# Reviewing a minibinder against an Anaeromyxobacter response regulator

The binder covers a surface of the Anaeromyxobacter response regulator receiver protein where a strand runs beside a helix. Nonpolar side chains fill the middle of this patch, and charged ones lie around its rim.

Target sequence: MQTAPPPPSVLLLAHPTPASEDLFADLARREDLCLLRVATAAAANRTIDEMPVALVVTCPEVPVAAVESVLSHLERARPGTPVLAVRPRQPPEPAGWGERGVAVLRLPLLAGVLSRSIDVVLGMKRLG

Starting design, an 86-residue helical minibinder: GMLEQARDDFRLIKEFYRRGQITLDSAIVIFRAIARRLRRRGFTRFARYERALREMLRFFDRNGLEEAFLRLADKIEELAEELIRR

Binder helix 1 lies against the target helix carrying V113, R116 and V120. The following loop and helix 2 meet the target strand from V102 to R106, and helix 2 also reaches target V120 and V121. Helix 3 touches target G98 and E99. All structures and outcomes here are computed, and none is measured. Each variant makes one swap in the baseline, the best design up to that point.

## 1. T23->F

Binder T23, in the loop between helices 1 and 2, rests against target R106. With phenylalanine here, the design is predicted to bind worse, and the baseline stands. F23 still meets R106, so the contacts do not explain the loss.

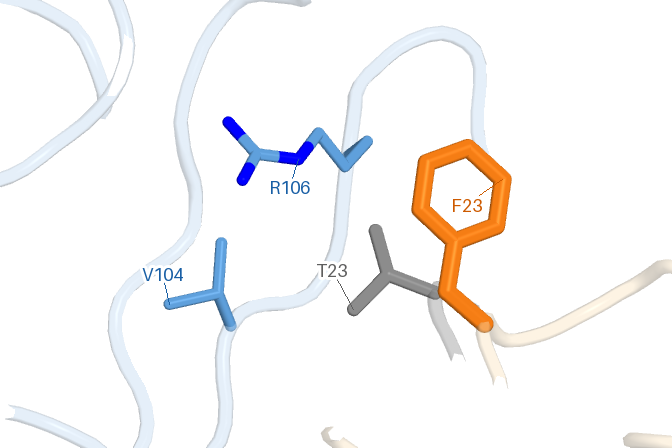
T23->F beside target V104 and R106, with the old side chain in gray, the new one in orange and target residues in blue. Only one of the repeated predictions is pictured each time, with dashes for its possible hydrogen bonds; only those that persist from model to model count as bonds in the text.

## 2. I30->R

On binder helix 2, I30 sits against target A103 and V121. The arginine variant is a far poorer predicted binder and is dropped. It has no reliable modelled placement on the target. The likely cause is that a long, charged side chain fits poorly on this nonpolar patch.

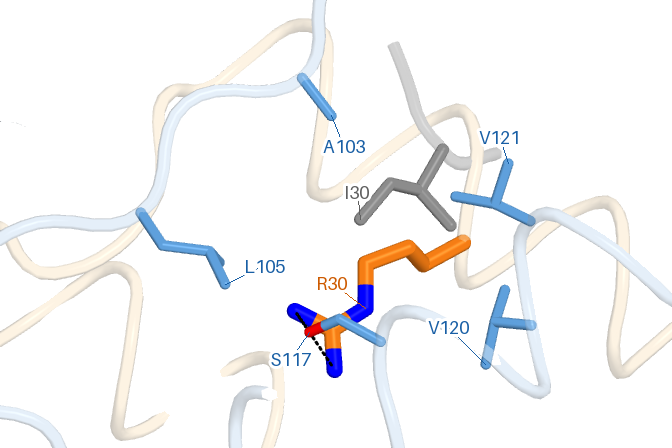
I30->R with target A103, L105, S117, V120 and V121.

## 3. R58->K

R58, on binder helix 3, lies against target E99. Lysine makes a better predicted binder, and this variant becomes the baseline. K58 keeps the contact and the positive charge beside the acidic E99, while binder Q5 loses its hydrogen bond to the backbone of target G123. Lysine's slimmer tip may fit more easily, but the contacts give no clear reason for the gain.

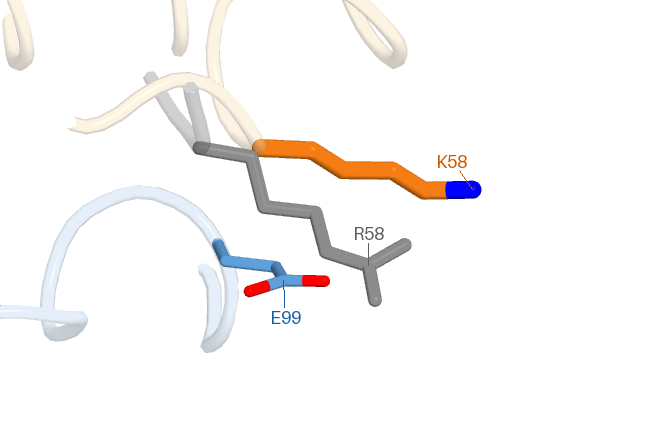
R58->K next to target E99.

## 4. L12->K

Binder L12, on helix 1, leans on target R116. The swap to lysine is predicted to bind worse, so leucine stays. K12 still touches R116 but brings a positive charge close to it. Repulsion probably outweighs the salt bridge that appears between binder D9 and the same arginine.

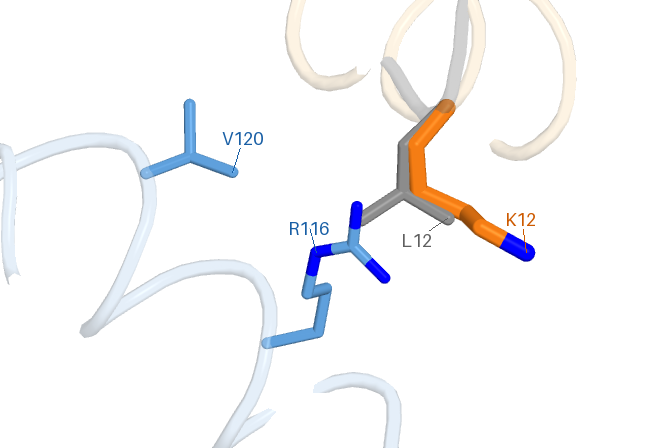
L12->K with target R116 and V120.

## 5. S26->L

S26, on binder helix 2, contacts target A103 and V104 and hydrogen-bonds to the V104 backbone. Predicted binding is far worse with leucine, and the baseline is unchanged. No dependable bound arrangement emerges. The helix passes close to the target strand here, probably leaving too little room for a bulky side chain.

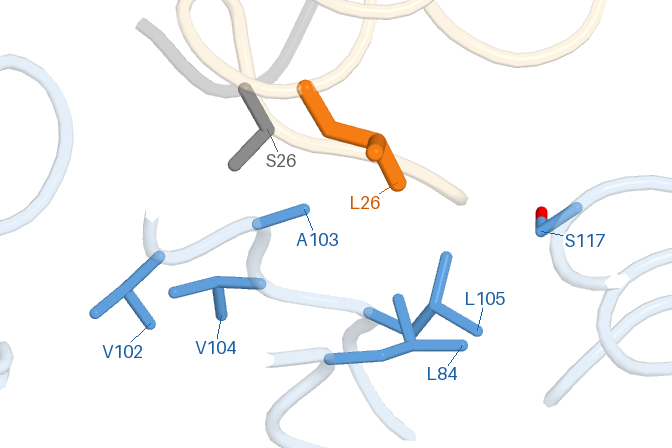
S26->L among target L84, V102, A103, V104, L105 and S117.

## 6. I13->V

Binder I13 reaches from helix 1 to target V120. The valine variant is a poorer predicted binder and is set aside. One carbon shorter, V13 only grazes V120, which suggests that isoleucine's reach is needed for a snug nonpolar contact.

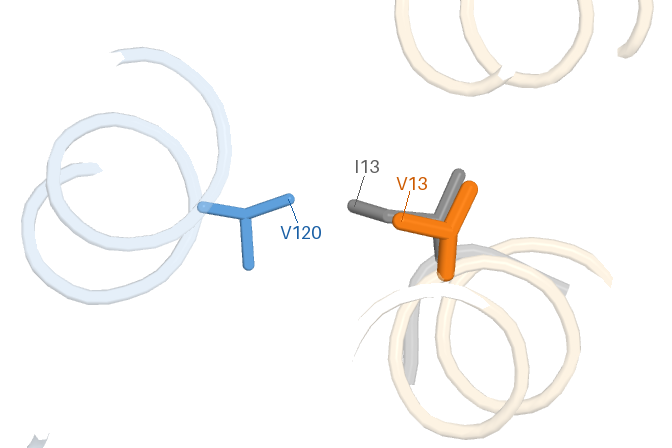
I13->V opposite target V120.

## 7. F16->V

The ring of F16, on binder helix 1, lies against target V113 and R116. With valine in its place, the design is predicted to bind far worse, so F16 remains. The variant cannot be placed on the target with confidence. An aromatic ring can cover both a valine and the long side chain of an arginine, and the small replacement probably cannot span them.

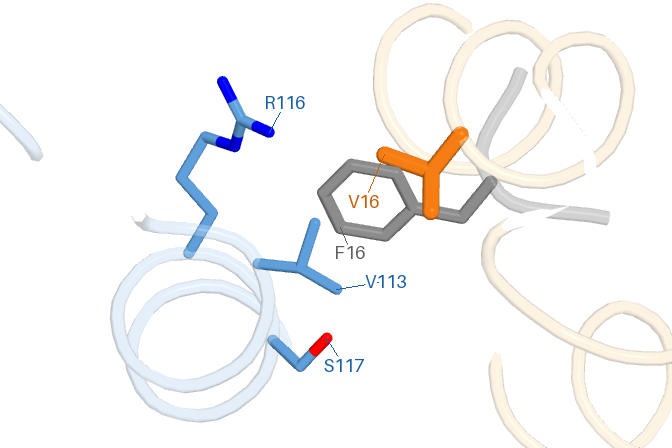
F16->V with target V113, R116 and S117.

## 8. I13->K

This swap puts lysine at binder I13, the helix 1 partner of target V120. The result is a far poorer predicted binder, and isoleucine is retained. How the variant would sit on the target is uncertain. Burying a charge against a valine means shedding water with little in return, a plausible source of the loss.

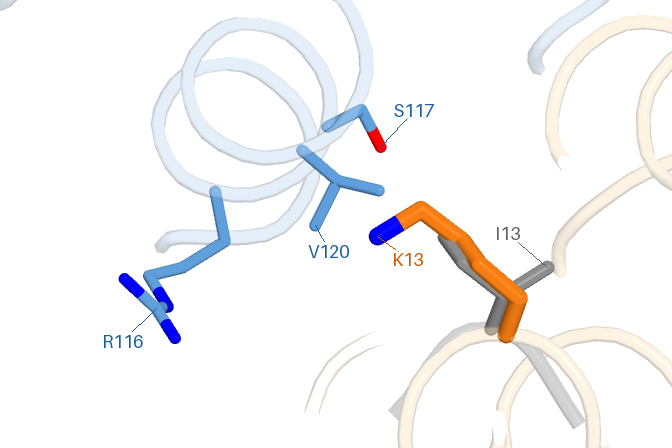
I13->K laid onto the earlier design's pose, with target R116, S117 and V120.

## 9. I13->T

Threonine replaces binder I13, again at the contact with target V120. This variant is predicted to bind worse than the baseline and is not kept. Like valine, T13 hardly reaches V120. It shares isoleucine's branching near the backbone but is shorter and more polar, so lost nonpolar contact is the likely cost.

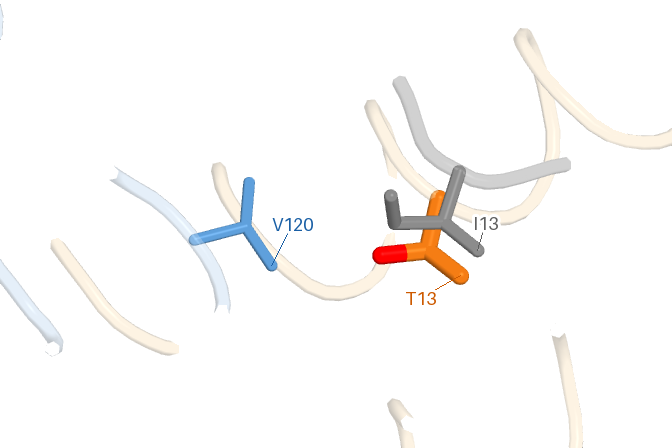
I13->T facing target V120.

## 10. K58->N

Binder K58, carried forward on helix 3, touches target E99. Asparagine gives a poorer predicted binder, so lysine stays. N58 makes only marginal contact with E99. Both the length and the positive charge of lysine may help, and this swap removes them together.

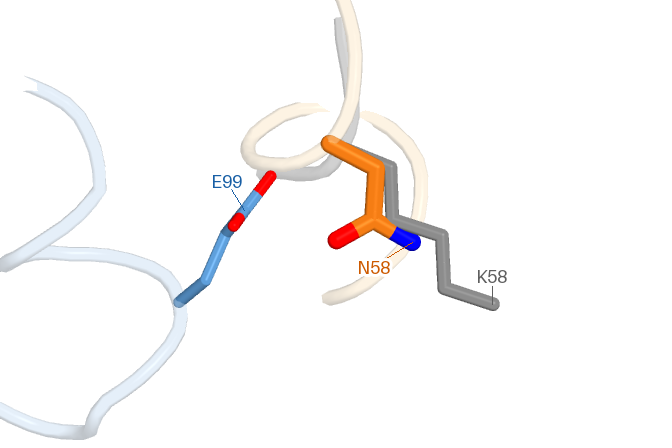
K58->N near target E99.

## 11. A33->L

A33, on binder helix 2, has no consistent contact with the target. The leucine variant is predicted to bind far better and becomes the baseline, with K58 retained. L33 reaches target V121, which binder I30 also touches. The larger side chain probably fills space that alanine leaves open and extends the nonpolar center of the interface.

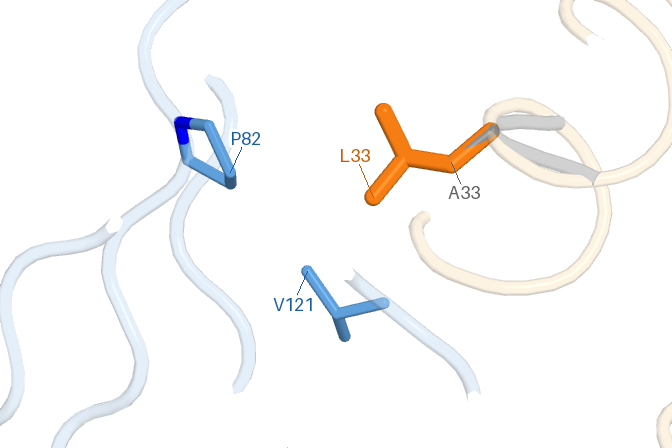
A33->L with target P82 and V121.

## 12. I22->V

Binder I22, in the loop after helix 1, rests on target L105. Predicted binding is about the same with valine, and the baseline keeps isoleucine. V22 maintains the L105 contact, so the extra carbon seems to matter less here than at binder position 13.

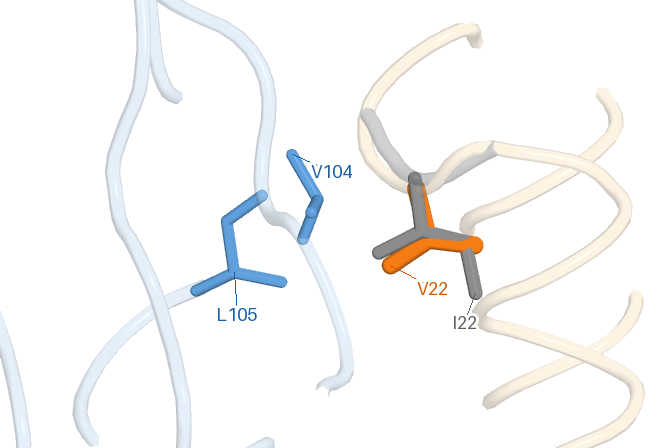
I22->V alongside target V104 and L105.

## 13. S26->G

Glycine replaces binder S26, the helix 2 residue that touches target A103 and V104 and hydrogen-bonds to the V104 backbone. The variant is a better predicted binder, and G26 joins L33 and K58 in the baseline. G26 only brushes the strand and the hydrogen bond is gone, but binder V29 gains contact with target A103. Removing the side chain may let the helix settle closer, a reading that also fits the result with leucine.

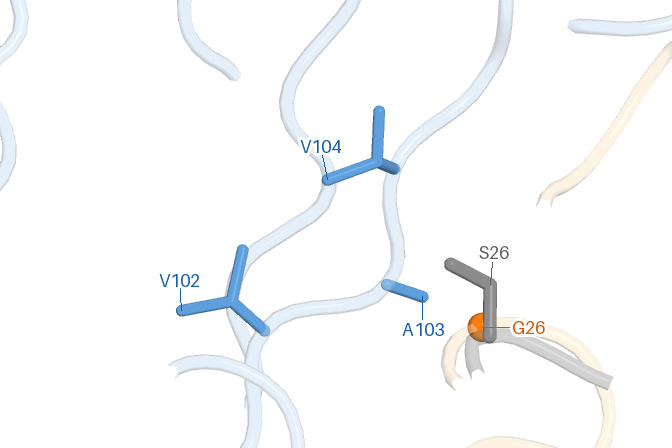
S26->G beside target V102, A103 and V104.

## 14. I30->Y

Tyrosine replaces binder I30 on helix 2, where it contacts target A103 and V121. This design is predicted to bind far worse, and I30 stays. Y30 touches target L84, A103, S117, V120 and V121 and hydrogen-bonds to the S117 backbone, while binder V29 loses target V102 and A103. Despite its added contacts, the large ring probably wedges helix 2 away from the strand.

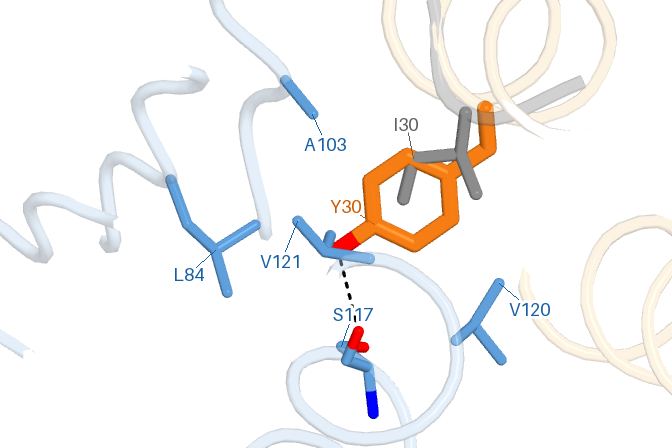
I30->Y among target L84, A103, S117, V120 and V121.

## 15. V29->F

V29, on binder helix 2, lies across target G98, G101, V102 and A103. The phenylalanine variant is a comparable predicted binder and does not displace the baseline. F29 keeps those contacts and adds target P82, while binder Q5 loses contact with target K125. There appears to be room for a ring, but no net benefit from it.

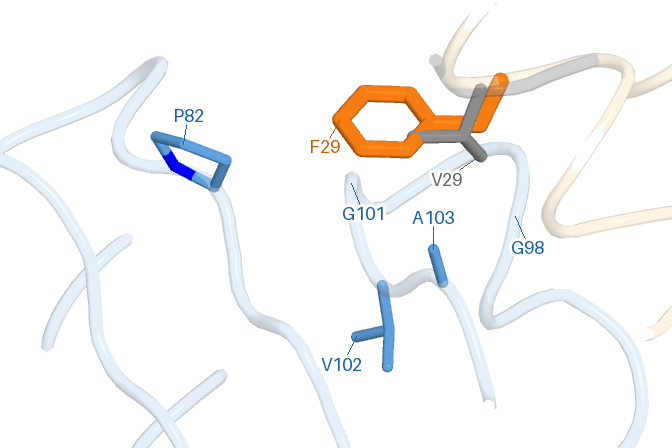
V29->F with target P82, G98, G101, V102 and A103.

## 16. I13->W

Binder I13, against target V120, is swapped for tryptophan. The variant is a far poorer predicted binder, leaving the baseline as it is. W13 spreads over target R116, S117 and V120, but binder L12 loses target R116 and binder I30 loses target V121. The bulky ring likely pushes other parts of the binder off the surface. Together with the valine, threonine and lysine variants, this points to a need for a medium-sized nonpolar side chain.

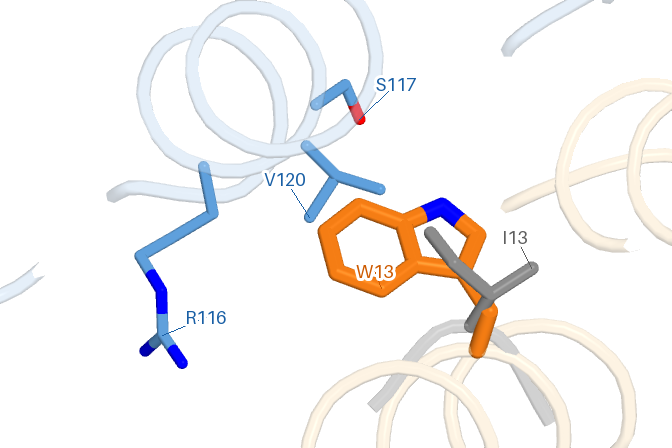
I13->W with target R116, S117 and V120.

## 17. V29->A

Alanine replaces binder V29, which spans target G98, G101, V102 and A103 from helix 2. The variant is predicted to bind about as well as the baseline, which keeps valine. A29 touches only G98, and binder R37 loses contact with target G123. Since neither enlarging nor trimming this side chain shifts the outcome, its exact contacts seem to count for little.

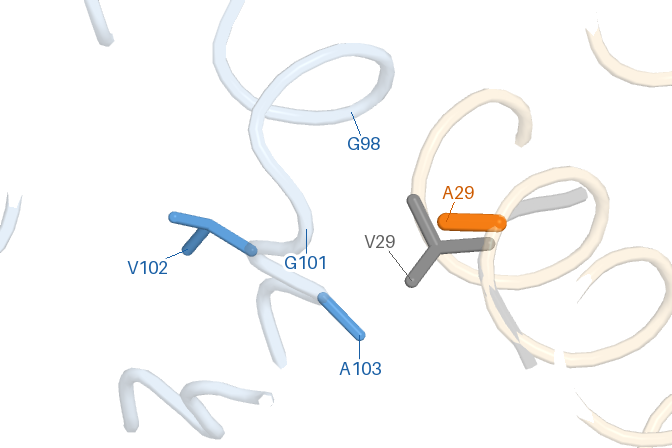
V29->A beside target G98, G101, V102 and A103.

## The best design

The best design is variant 13, which carries S26->G + A33->L + R58->K. It is predicted to bind far better than the starting design, and its interface is modelled with confidence. Of these swaps, A33->L brings the largest predicted gain.

Final sequence: GMLEQARDDFRLIKEFYRRGQITLDGAIVIFRLIARRLRRRGFTRFARYERALREMLKFFDRNGLEEAFLRLADKIEELAEELIRR

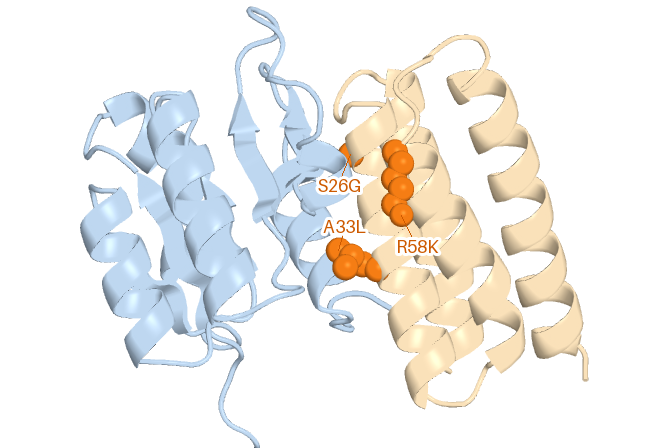
The whole final complex, with the target in pale blue, the binder in pale orange and the side chains that differ from the start as orange spheres.

## What this target wants from a binder

The predictions favor closely fitted nonpolar side chains over target V113, V120, V121 and A103. On binder helix 1, that means isoleucine at 13 and the phenylalanine ring at 16. On helix 2, it means isoleucine at 30 and leucine at 33, with glycine at 26 where the helix passes the target strand. At the rim, they favor lysine at binder position 58 beside target E99, leucine over lysine at 12, and threonine over phenylalanine at 23.

Binder position 29 tolerates both smaller and larger nonpolar residues, and 22 accepts valine. In the final model, binder Q5, Q21, T23 and R37 also hydrogen-bond to the target backbone, though no variant isolates the value of those bonds.

The predictions argue against positive charges or large rings at binder positions 13 and 30, shorter side chains at 13 and 16, bulk at 26, and a positive charge at 12 beside target R116. Added size is favored where it appears to fill a gap, as at 33, and disfavored at 13 and 30, where the new contacts come at the expense of neighboring ones.